# Tuning a minibinder against a DUF3703 protein

The target was a DUF3703 domain-containing protein from Gammaproteobacteria.

Target sequence: MSKFAKRIAPYVKSELEKADQLQKSGDYALAFTHLENAHVLGQAATYWHVKVHILMLRWGIKKNDRHEIFGQLIRIIGAAALTAIKGVPTGNTGGSNVSPIAVMPIKPEHEAIITMLKDKH

Starting binder: DIIKDLEAFIAEQEAEYKYVKDNPDKFSKNADGNVTPESELIYLAKLFVRKVSINFLYLLLKFLKKLAQ

This is the structural model for those sequences.
């Protein structure tokens, strides 16, 4: 796991824990929002990028959302293949409702975290 | 019907692949808006991975159709 992957881990894990708790309590929509946050934070790190897409796939299976399921299957392939060469679209939330090539504005709070951790070396 | 849903999803991916392939000026630029050797390589890698992903979905479709027999 890269230095960035270790540094971003607490922030990604925080979002993933929120998503898990919300999904277990039945709030699937809010749970997915936290998976999206985790995707934005972790998509520059292959380990987190792939893991978030696996959890989005699990979300789609639990929701019986076939479009999400198919979308996440190919996004796992893309995350594994493209993250290391910076082939990921900035700010992309990762859901199948968003094109995998869409560049999206990063929320200021996420940008601050990402920028701070990249500056630490 | 999972087969029809997968066929519709594959059609979406084919259309997106064609759009990206036919519009390099929209997708081969870096964050500064410039085409560099690196940004062009990333663009070509994205096209390749999309093609691989579509091929995977066709294999999945073939498998599901076999199970439906």
């Amino acid at each position: 796991m890269s230095k960035f992957a270790k540094r971003i881990a607490p922030y990604v894990k925080s979002e993933l824990e929120k998503a898990d708790q919300l999904q277990k309590s039945g709030d699937y929509a809010l749970a997915f929002t936290h998976l999206e946050n985790a995707h934005v934070l972790g998509q520059a790190a292959t380990y987190w990028h792939v893991k978030v897409h696996i959890l989005m796939l699990r979300w789609g299976i639990k929701k019986n959302d076939r479009h999400e399921i198919f979308g996440q299957l190919i996004r796992i392939i893309g995350a594994a293949a493209l993250t290391a060469i910076k082939g990921v679209p900035t700010g992309n939330t990762g859901g199948s409702n968003v094109s995998p090539i869409a560049v999206m504005p990063i929320k200021p709070e996420h940008e601050a975290i990402i920028t701070m951790l990249k500056d630490k070396h | 019907d999972i087969i029809k849903d997968l066929e519709a999803f594959i059609a979406e991916q084919e259309a997106e692949y064609k759009y990206v392939k036919d519009n390099p000026d929209k997708f081969s630029k870096n964050a500064d808006g410039n085409v560099t050797p690196e940004s062009e390589l990333i663009y070509l890698a994205k096209l390749f991975v999309r093609k691989v992903s579509i091929n995977f979905l066709y294999l999945l479709l073939k498998f599901l159709k076999k199970l439906a027999q």

All structures and binding effects here were computed, not measured, and may be mistaken.

## Step 1

The binder received isoleucine in place of Phe27, a loop residue against target Ile101, and phenylalanine in place of Leu57, on helix 2 against target Ile74. The pair likely strongly disfavored complex formation. No reliable pose emerged; perhaps the loop lost useful surface, or the new ring crowded the interface.

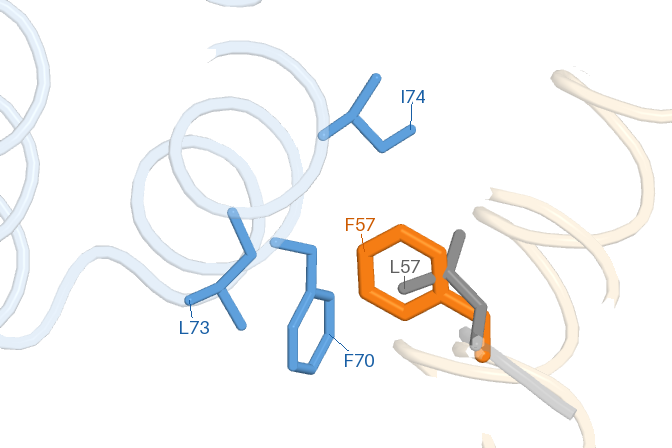
Phenylalanine (orange) in place of Leu57 (gray), with target Phe70, Leu73 and Ile74 (blue). The close-ups each come from a single predicted structure, whose polar contacts are dashed; the text counts only contacts that most of the models share.

## Step 2

Tyrosine went in place of Ile2, threonine in place of Phe9 and tyrosine in place of Phe56. On the target, Ile2 had touched Arg66; Phe9, His67, Phe70, Gly71 and Ile74; and Phe56, Leu73 and Ile77. Probably, this left the binder binding far less tightly. The complex could not be modelled confidently, but threonine seemed too small to replace Phe9's broad contact.

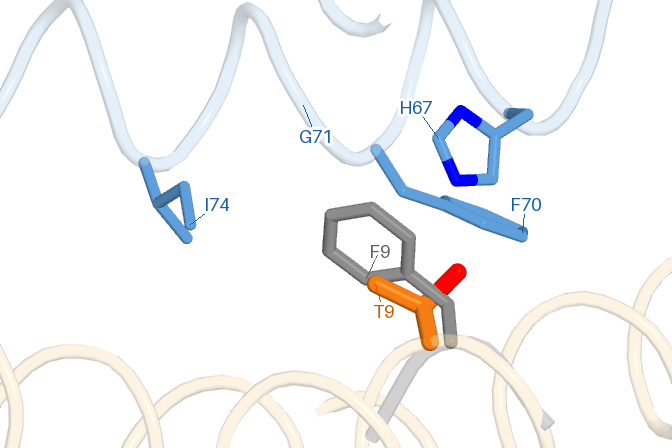
Threonine in place of Phe9, overlaid on the parent pose, with target His67, Phe70, Gly71 and Ile74.

## Step 3

Next came threonine in place of Ile2, leucine in place of Val49 and aspartate in place of Ser53, which had met target Arg66, Leu82 and Ile74, respectively. These likely made a much looser binder than the parent sequence. Its placement was uncertain, though burying a charge against target Ile74 could have been costly.

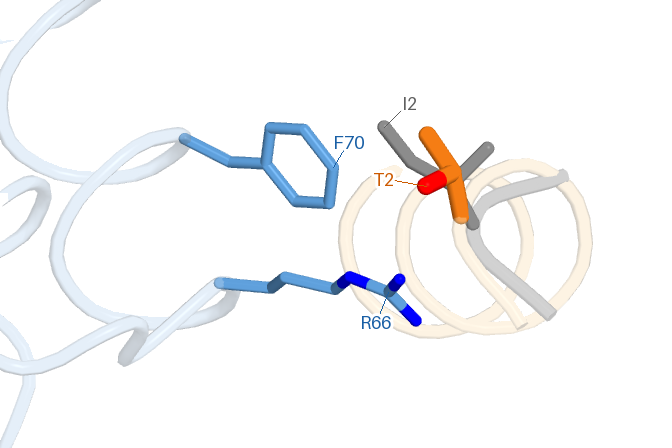
Threonine in place of Ile2, overlaid on the parent pose, with target Arg66 and Phe70.

## Step 4

Helix 2 took phenylalanine in place of Leu41, which had no stable partner, and glutamine in place of Ser53, beside target Ile74. The pair was predicted to boost binding and was kept. Phe41 grazed target Ile85, while Gln53 lay against target Ile74 and Ile77 and hydrogen-bonded to the former's backbone. Glutamine's longer, neutral side chain plausibly suited this greasy patch, though neither mutation was tested alone.

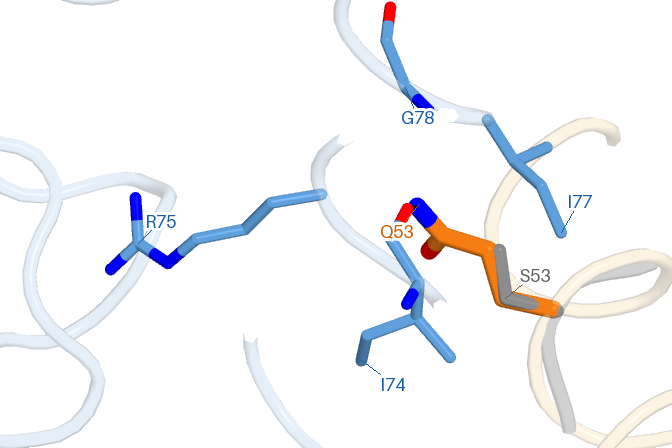
Glutamine in place of Ser53, with target Ile74, Arg75, Ile77 and Gly78.

## Step 5

Phenylalanine went in place of Val49, which rested on target Ala81 and Leu82, and tyrosine in place of Arg50, which brushed target Pro100 and Ile101. Carrying both, the binder was expected to bind far worse than the parent sequence. No trustworthy pose resulted; two adjacent rings may have been too bulky.

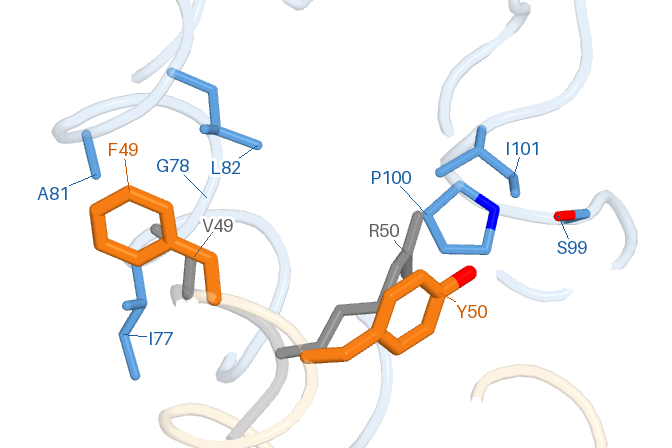
Phenylalanine and tyrosine in place of Val49 and Arg50, with target Ala81, Leu82, Pro100 and Ile101.

## Step 6

This step put arginine in place of Glu38, which lacked a lasting contact, and tryptophan in place of Lys46, which lay against target Gly87. Together they likely favored complex formation, and both were carried forward. Arg38 hydrogen-bonded to the backbone of target Ile85, and Trp46 reached target Ile101, possibly tying helix 2 to two stretches of target loop.

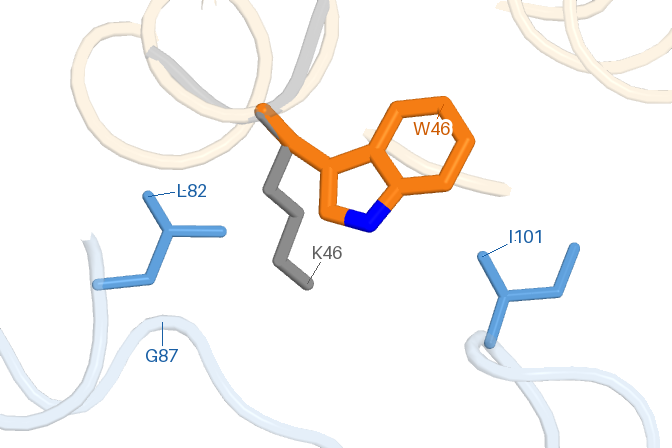
Tryptophan in place of Lys46, with target Leu82, Gly87 and Ile101.

## Step 7

Glutamate went in place of Ile2, beside target Arg66, and serine in place of Phe56, which covered target Leu73 and Ile77. Probably, the binder then held the target far less tightly. No dependable structure showed why, but small, polar serine may have left that hydrophobic patch uncovered.

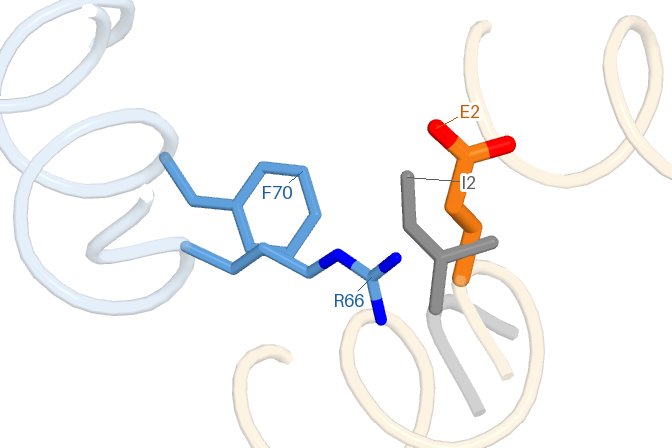
Glutamate in place of Ile2, with target Arg66 and Phe70.

## Step 8

The mutations were glycine in place of Asp1, glutamate in place of Ala31 and alanine in place of Lys62. Only Asp1 had even skimmed the target, at Arg66. The binder was likely neither tighter nor looser than the parent sequence, which stayed. Contacts were unchanged, consistent with peripheral positions.

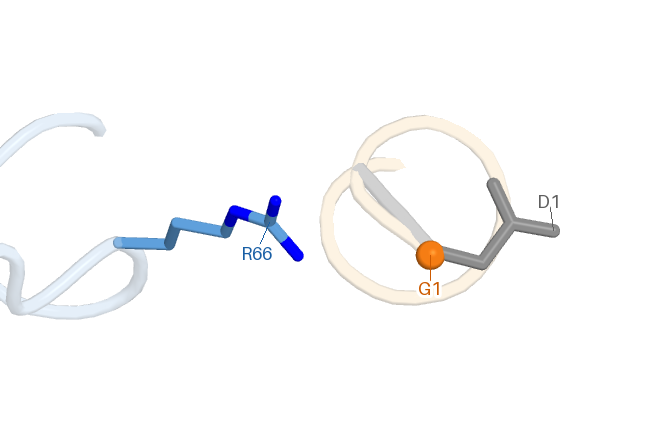
Glycine in place of Asp1, with target Arg66.

## Step 9

Glycine in place of Asp1 and glutamate in place of Ala31 returned, now with histidine in place of Phe27, which leaned on target Ile101. Predicted binding was essentially unaltered. His27 only brushed that isoleucine and Glu31 grazed target Thr90, suggesting that Phe27's packing was dispensable here.

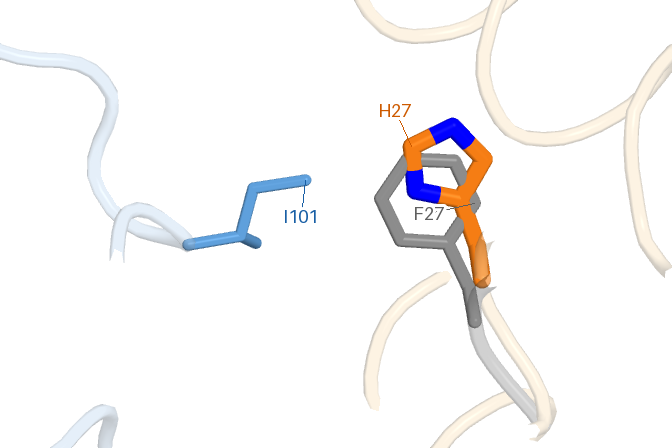
Histidine in place of Phe27, with target Ile101.

## Step 10

The binder's loop took aspartate in place of Asn30 and glutamate in place of Ala31, neither previously in steady contact. Carrying these, it was expected to bind like the parent sequence. Neither acid engaged the target, which probably explained the indifference.

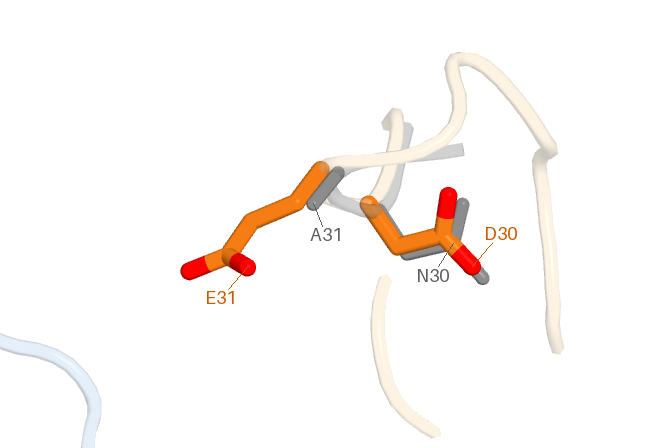
Aspartate and glutamate in place of Asn30 and Ala31, with no target residue near enough to draw.

## Step 11

Helix 1 received serine in place of Glu12 and tyrosine in place of Glu16. The glutamates had hydrogen-bonded to target His67 and Ser99, respectively, and Glu16 also touched target Pro100 and Ile101. The mutations likely disfavored complex formation. Ser12 lost its contact, while Tyr16 kept the hydrogen bond but not the packing; either loss could have mattered.

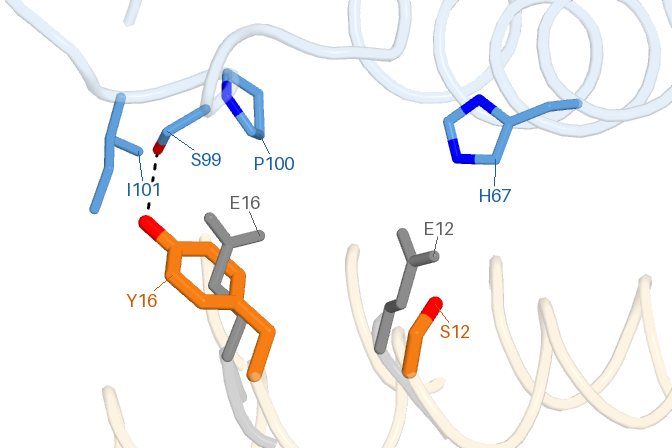
Serine and tyrosine in place of Glu12 and Glu16, with target His67, Ser99, Pro100 and Ile101.

## Step 12

Methionine in place of Arg50, which lightly touched target Ile74 and Pro100, joined glycine in place of Asp1 and glutamate in place of Ala31. The trio likely made a tighter binder, which became the parent sequence.

Gly1 still skimmed target Arg66, and neither Glu31 nor Met50 held a contact. However, binder Trp46 gained packing against target Leu82 and a hydrogen bond to target Gly87's backbone, while binder Glu16 and Val49 lost target Pro100 and Ala81, respectively. Steps 8 and 9 hinted that methionine made the difference, perhaps by letting Trp46 settle.

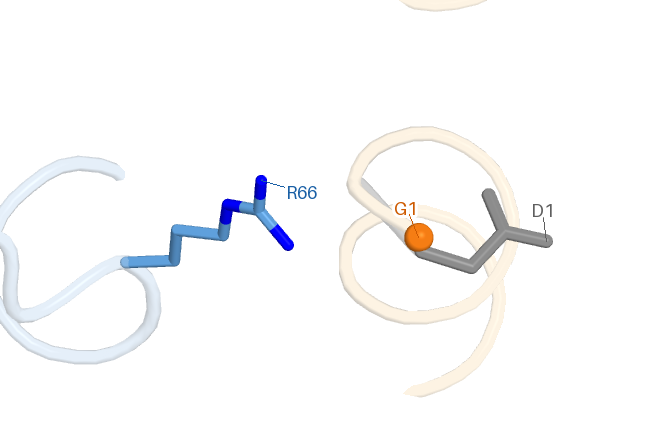
Glycine in place of Asp1, with target Arg66.

## Step 13

Glutamate went in place of Ile2, which touched target Arg66 and Phe70, and leucine in place of Asp5, that arginine's salt-bridge partner. Probably, the binder bound just as tightly, and the pair was not kept. Glu2 took over the salt bridge while Leu5 lay along the arginine, an apparently even trade. This made Ser56 the likelier culprit in step 7.

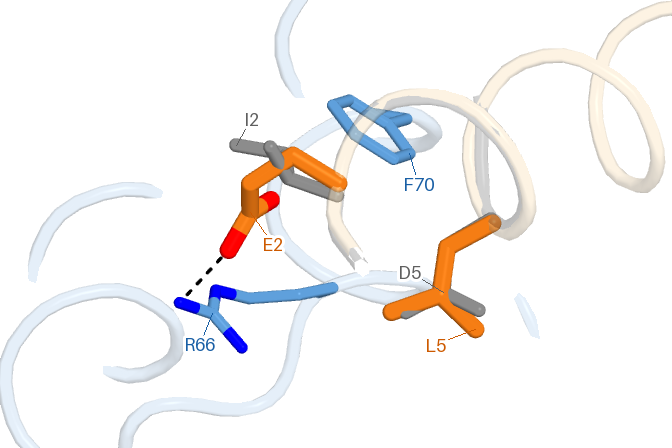
Glutamate and leucine in place of Ile2 and Asp5, with target Arg66 and Phe70.

## Step 14

This step combined leucine in place of Glu16, aspartate in place of Tyr19 and histidine in place of Phe27. Glu16 had bonded to target Ser99 and, like Phe27, touched target Ile101; Tyr19 had no regular partner. The set boosted computed binding and was kept.

Leu16 nestled against target Pro100 and Ile101, plausibly a better match for those nonpolar side chains. Asp19 stayed free and His27 made only glancing contact. Binder Glu31 also gained a hydrogen bond to target Thr90, and Trp46 reached target Pro100, so the cause remained open.

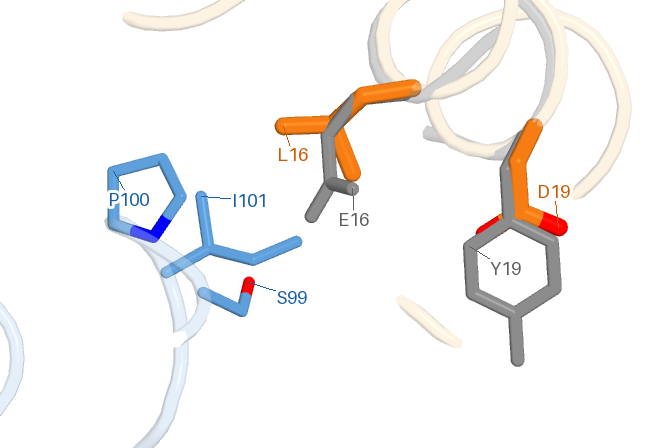
Leucine and aspartate in place of Glu16 and Tyr19, with target Ser99, Pro100 and Ile101.

## Step 15

Helix 1 took histidine in place of Asp5, phenylalanine in place of Leu6 and aspartate in place of Glu12, the respective partners of target Arg66, Phe70 and His67. Carrying these, the binder was predicted to bind far worse than the parent sequence. His5 swapped the salt bridge for a hydrogen bond, and the shorter Asp12 scarcely reached its partner. Phe6 kept its contact, but its bulk may explain why binder Ile2, Leu16 and Phe56 lost some packing.

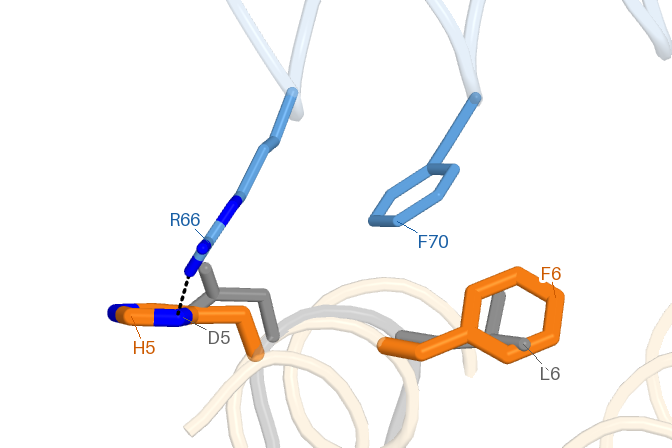
Histidine and phenylalanine in place of Asp5 and Leu6, with target Arg66 and Phe70.

## Step 16

Arginine went in place of Glu12, and lysine in place of both Arg38 and Trp46. These had hydrogen-bonded to target His67, Ile85 and Gly87, respectively, with Trp46 also covering target Leu82, Pro100 and Ile101. The mutations likely left complex formation unaffected and were dropped. Arg12 kept its hydrogen bond, but Lys38 sat near the like charge of target Lys86, and Lys46 retained only target Leu82. The contacts did not explain this tolerance.

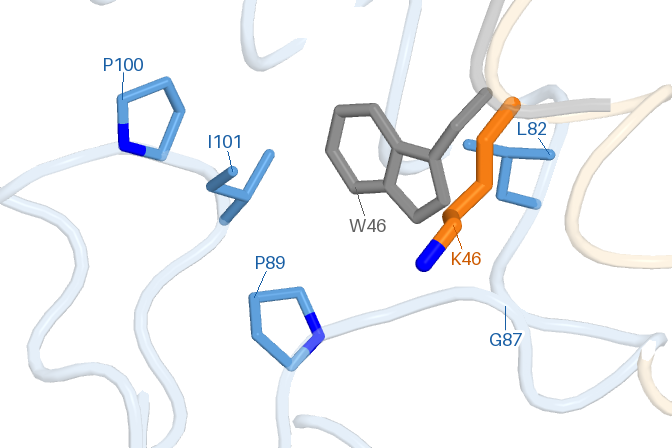
Lysine in place of Trp46, with target Leu82, Gly87, Pro100 and Ile101.

## Step 17

Leucine in place of Asp5, which paired with target Arg66, came with tryptophan in place of Phe9, seated among target His67, Phe70, Gly71 and Ile74. Probably, these left the binder far more weakly attached. No convincing complex emerged. Tryptophan may have overfilled the site, and unlike in step 13, no Glu2 could rescue the salt bridge.

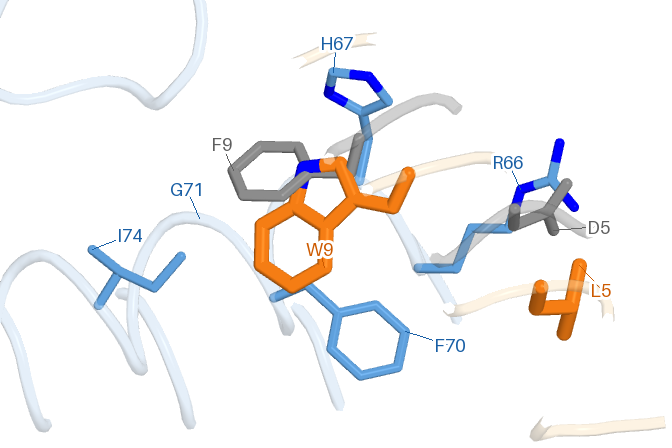
Leucine and tryptophan in place of Asp5 and Phe9, with target Arg66, His67, Phe70, Gly71 and Ile74.

## Step 18

The binder received tyrosine in place of Glu12, isoleucine in place of Ala45 and valine in place of Phe56. On the target, Glu12 had bonded to His67, Ala45 grazed Leu82 and Ile85, and Phe56 covered Leu73 and Ile77. The result was likely a much looser binder than the parent sequence.

Tyr12 lay against target His67 and bonded to target Ser96's backbone, and Ile45 packed more fully. But Val56 lost target Leu73, and binder Ile2 lost target Phe70, losses that perhaps outweighed the gains.

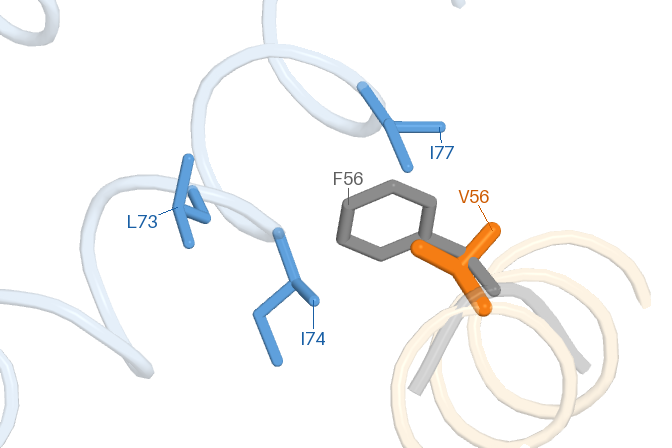
Valine in place of Phe56, with target Leu73, Ile74 and Ile77.

## Step 19

Tyrosine went in place of Phe56 and lysine in place of Leu57, which together covered target Leu73, Ile74 and Ile77. The pair sharply reduced predicted binding. The pose was unresolved, but a hydroxyl and a charge were probably ill suited to this hydrophobic surface.

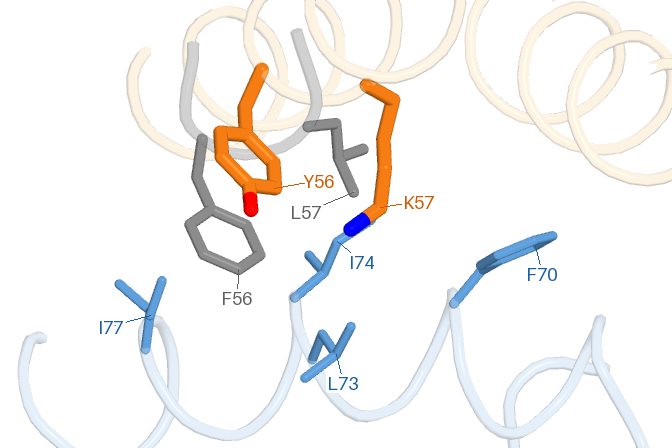
Tyrosine and lysine in place of Phe56 and Leu57, with target Phe70, Leu73, Ile74 and Ile77.

## What the predictions favored

The best design came from step 14, retained the mutations of steps 4, 6 and 12, and was predicted to bind far better than the start.

Final binder: GIIKDLEAFIAEQEALYKDVKDNPDKHSKNEDGNVTPRSEFIYLAWLFVMKVQINFLYLLLKFLKKLAQ

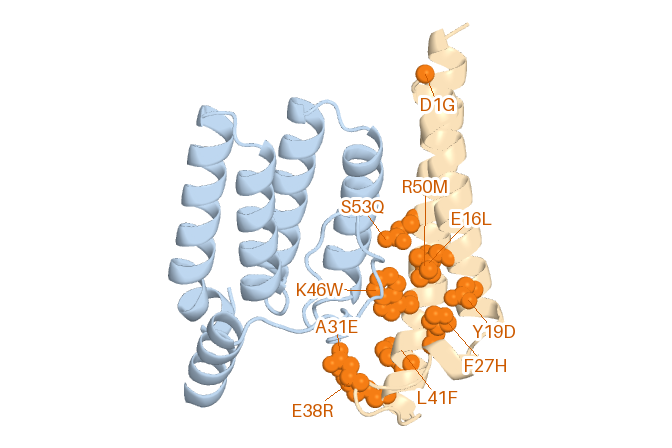
The final complex, with the target pale blue, the binder pale orange and mutated side chains as orange spheres.

The predictions favored a hydrophobic core of binder Leu6, Phe9, Val49, Phe56 and Leu57 against the target's helical surface from Phe70 to Leu82, with neutral Gln53 bonding to its backbone. At one end, they favored an acid near target Arg66 and a long hydrogen-bonding residue at binder position 12 for target His67. Against the target's loops, the improved designs carried nonpolar Leu16 and Phe41, plus backbone-bonding Arg38 and Trp46, although those last two were replaceable in one combination.

The changes to avoid, all inferred from combined mutations, were replacing binder Phe9 or Phe56, enlarging Leu6, Val49 or Leu57, putting charge at positions 53 or 57, and leaving target Arg66 without a salt bridge.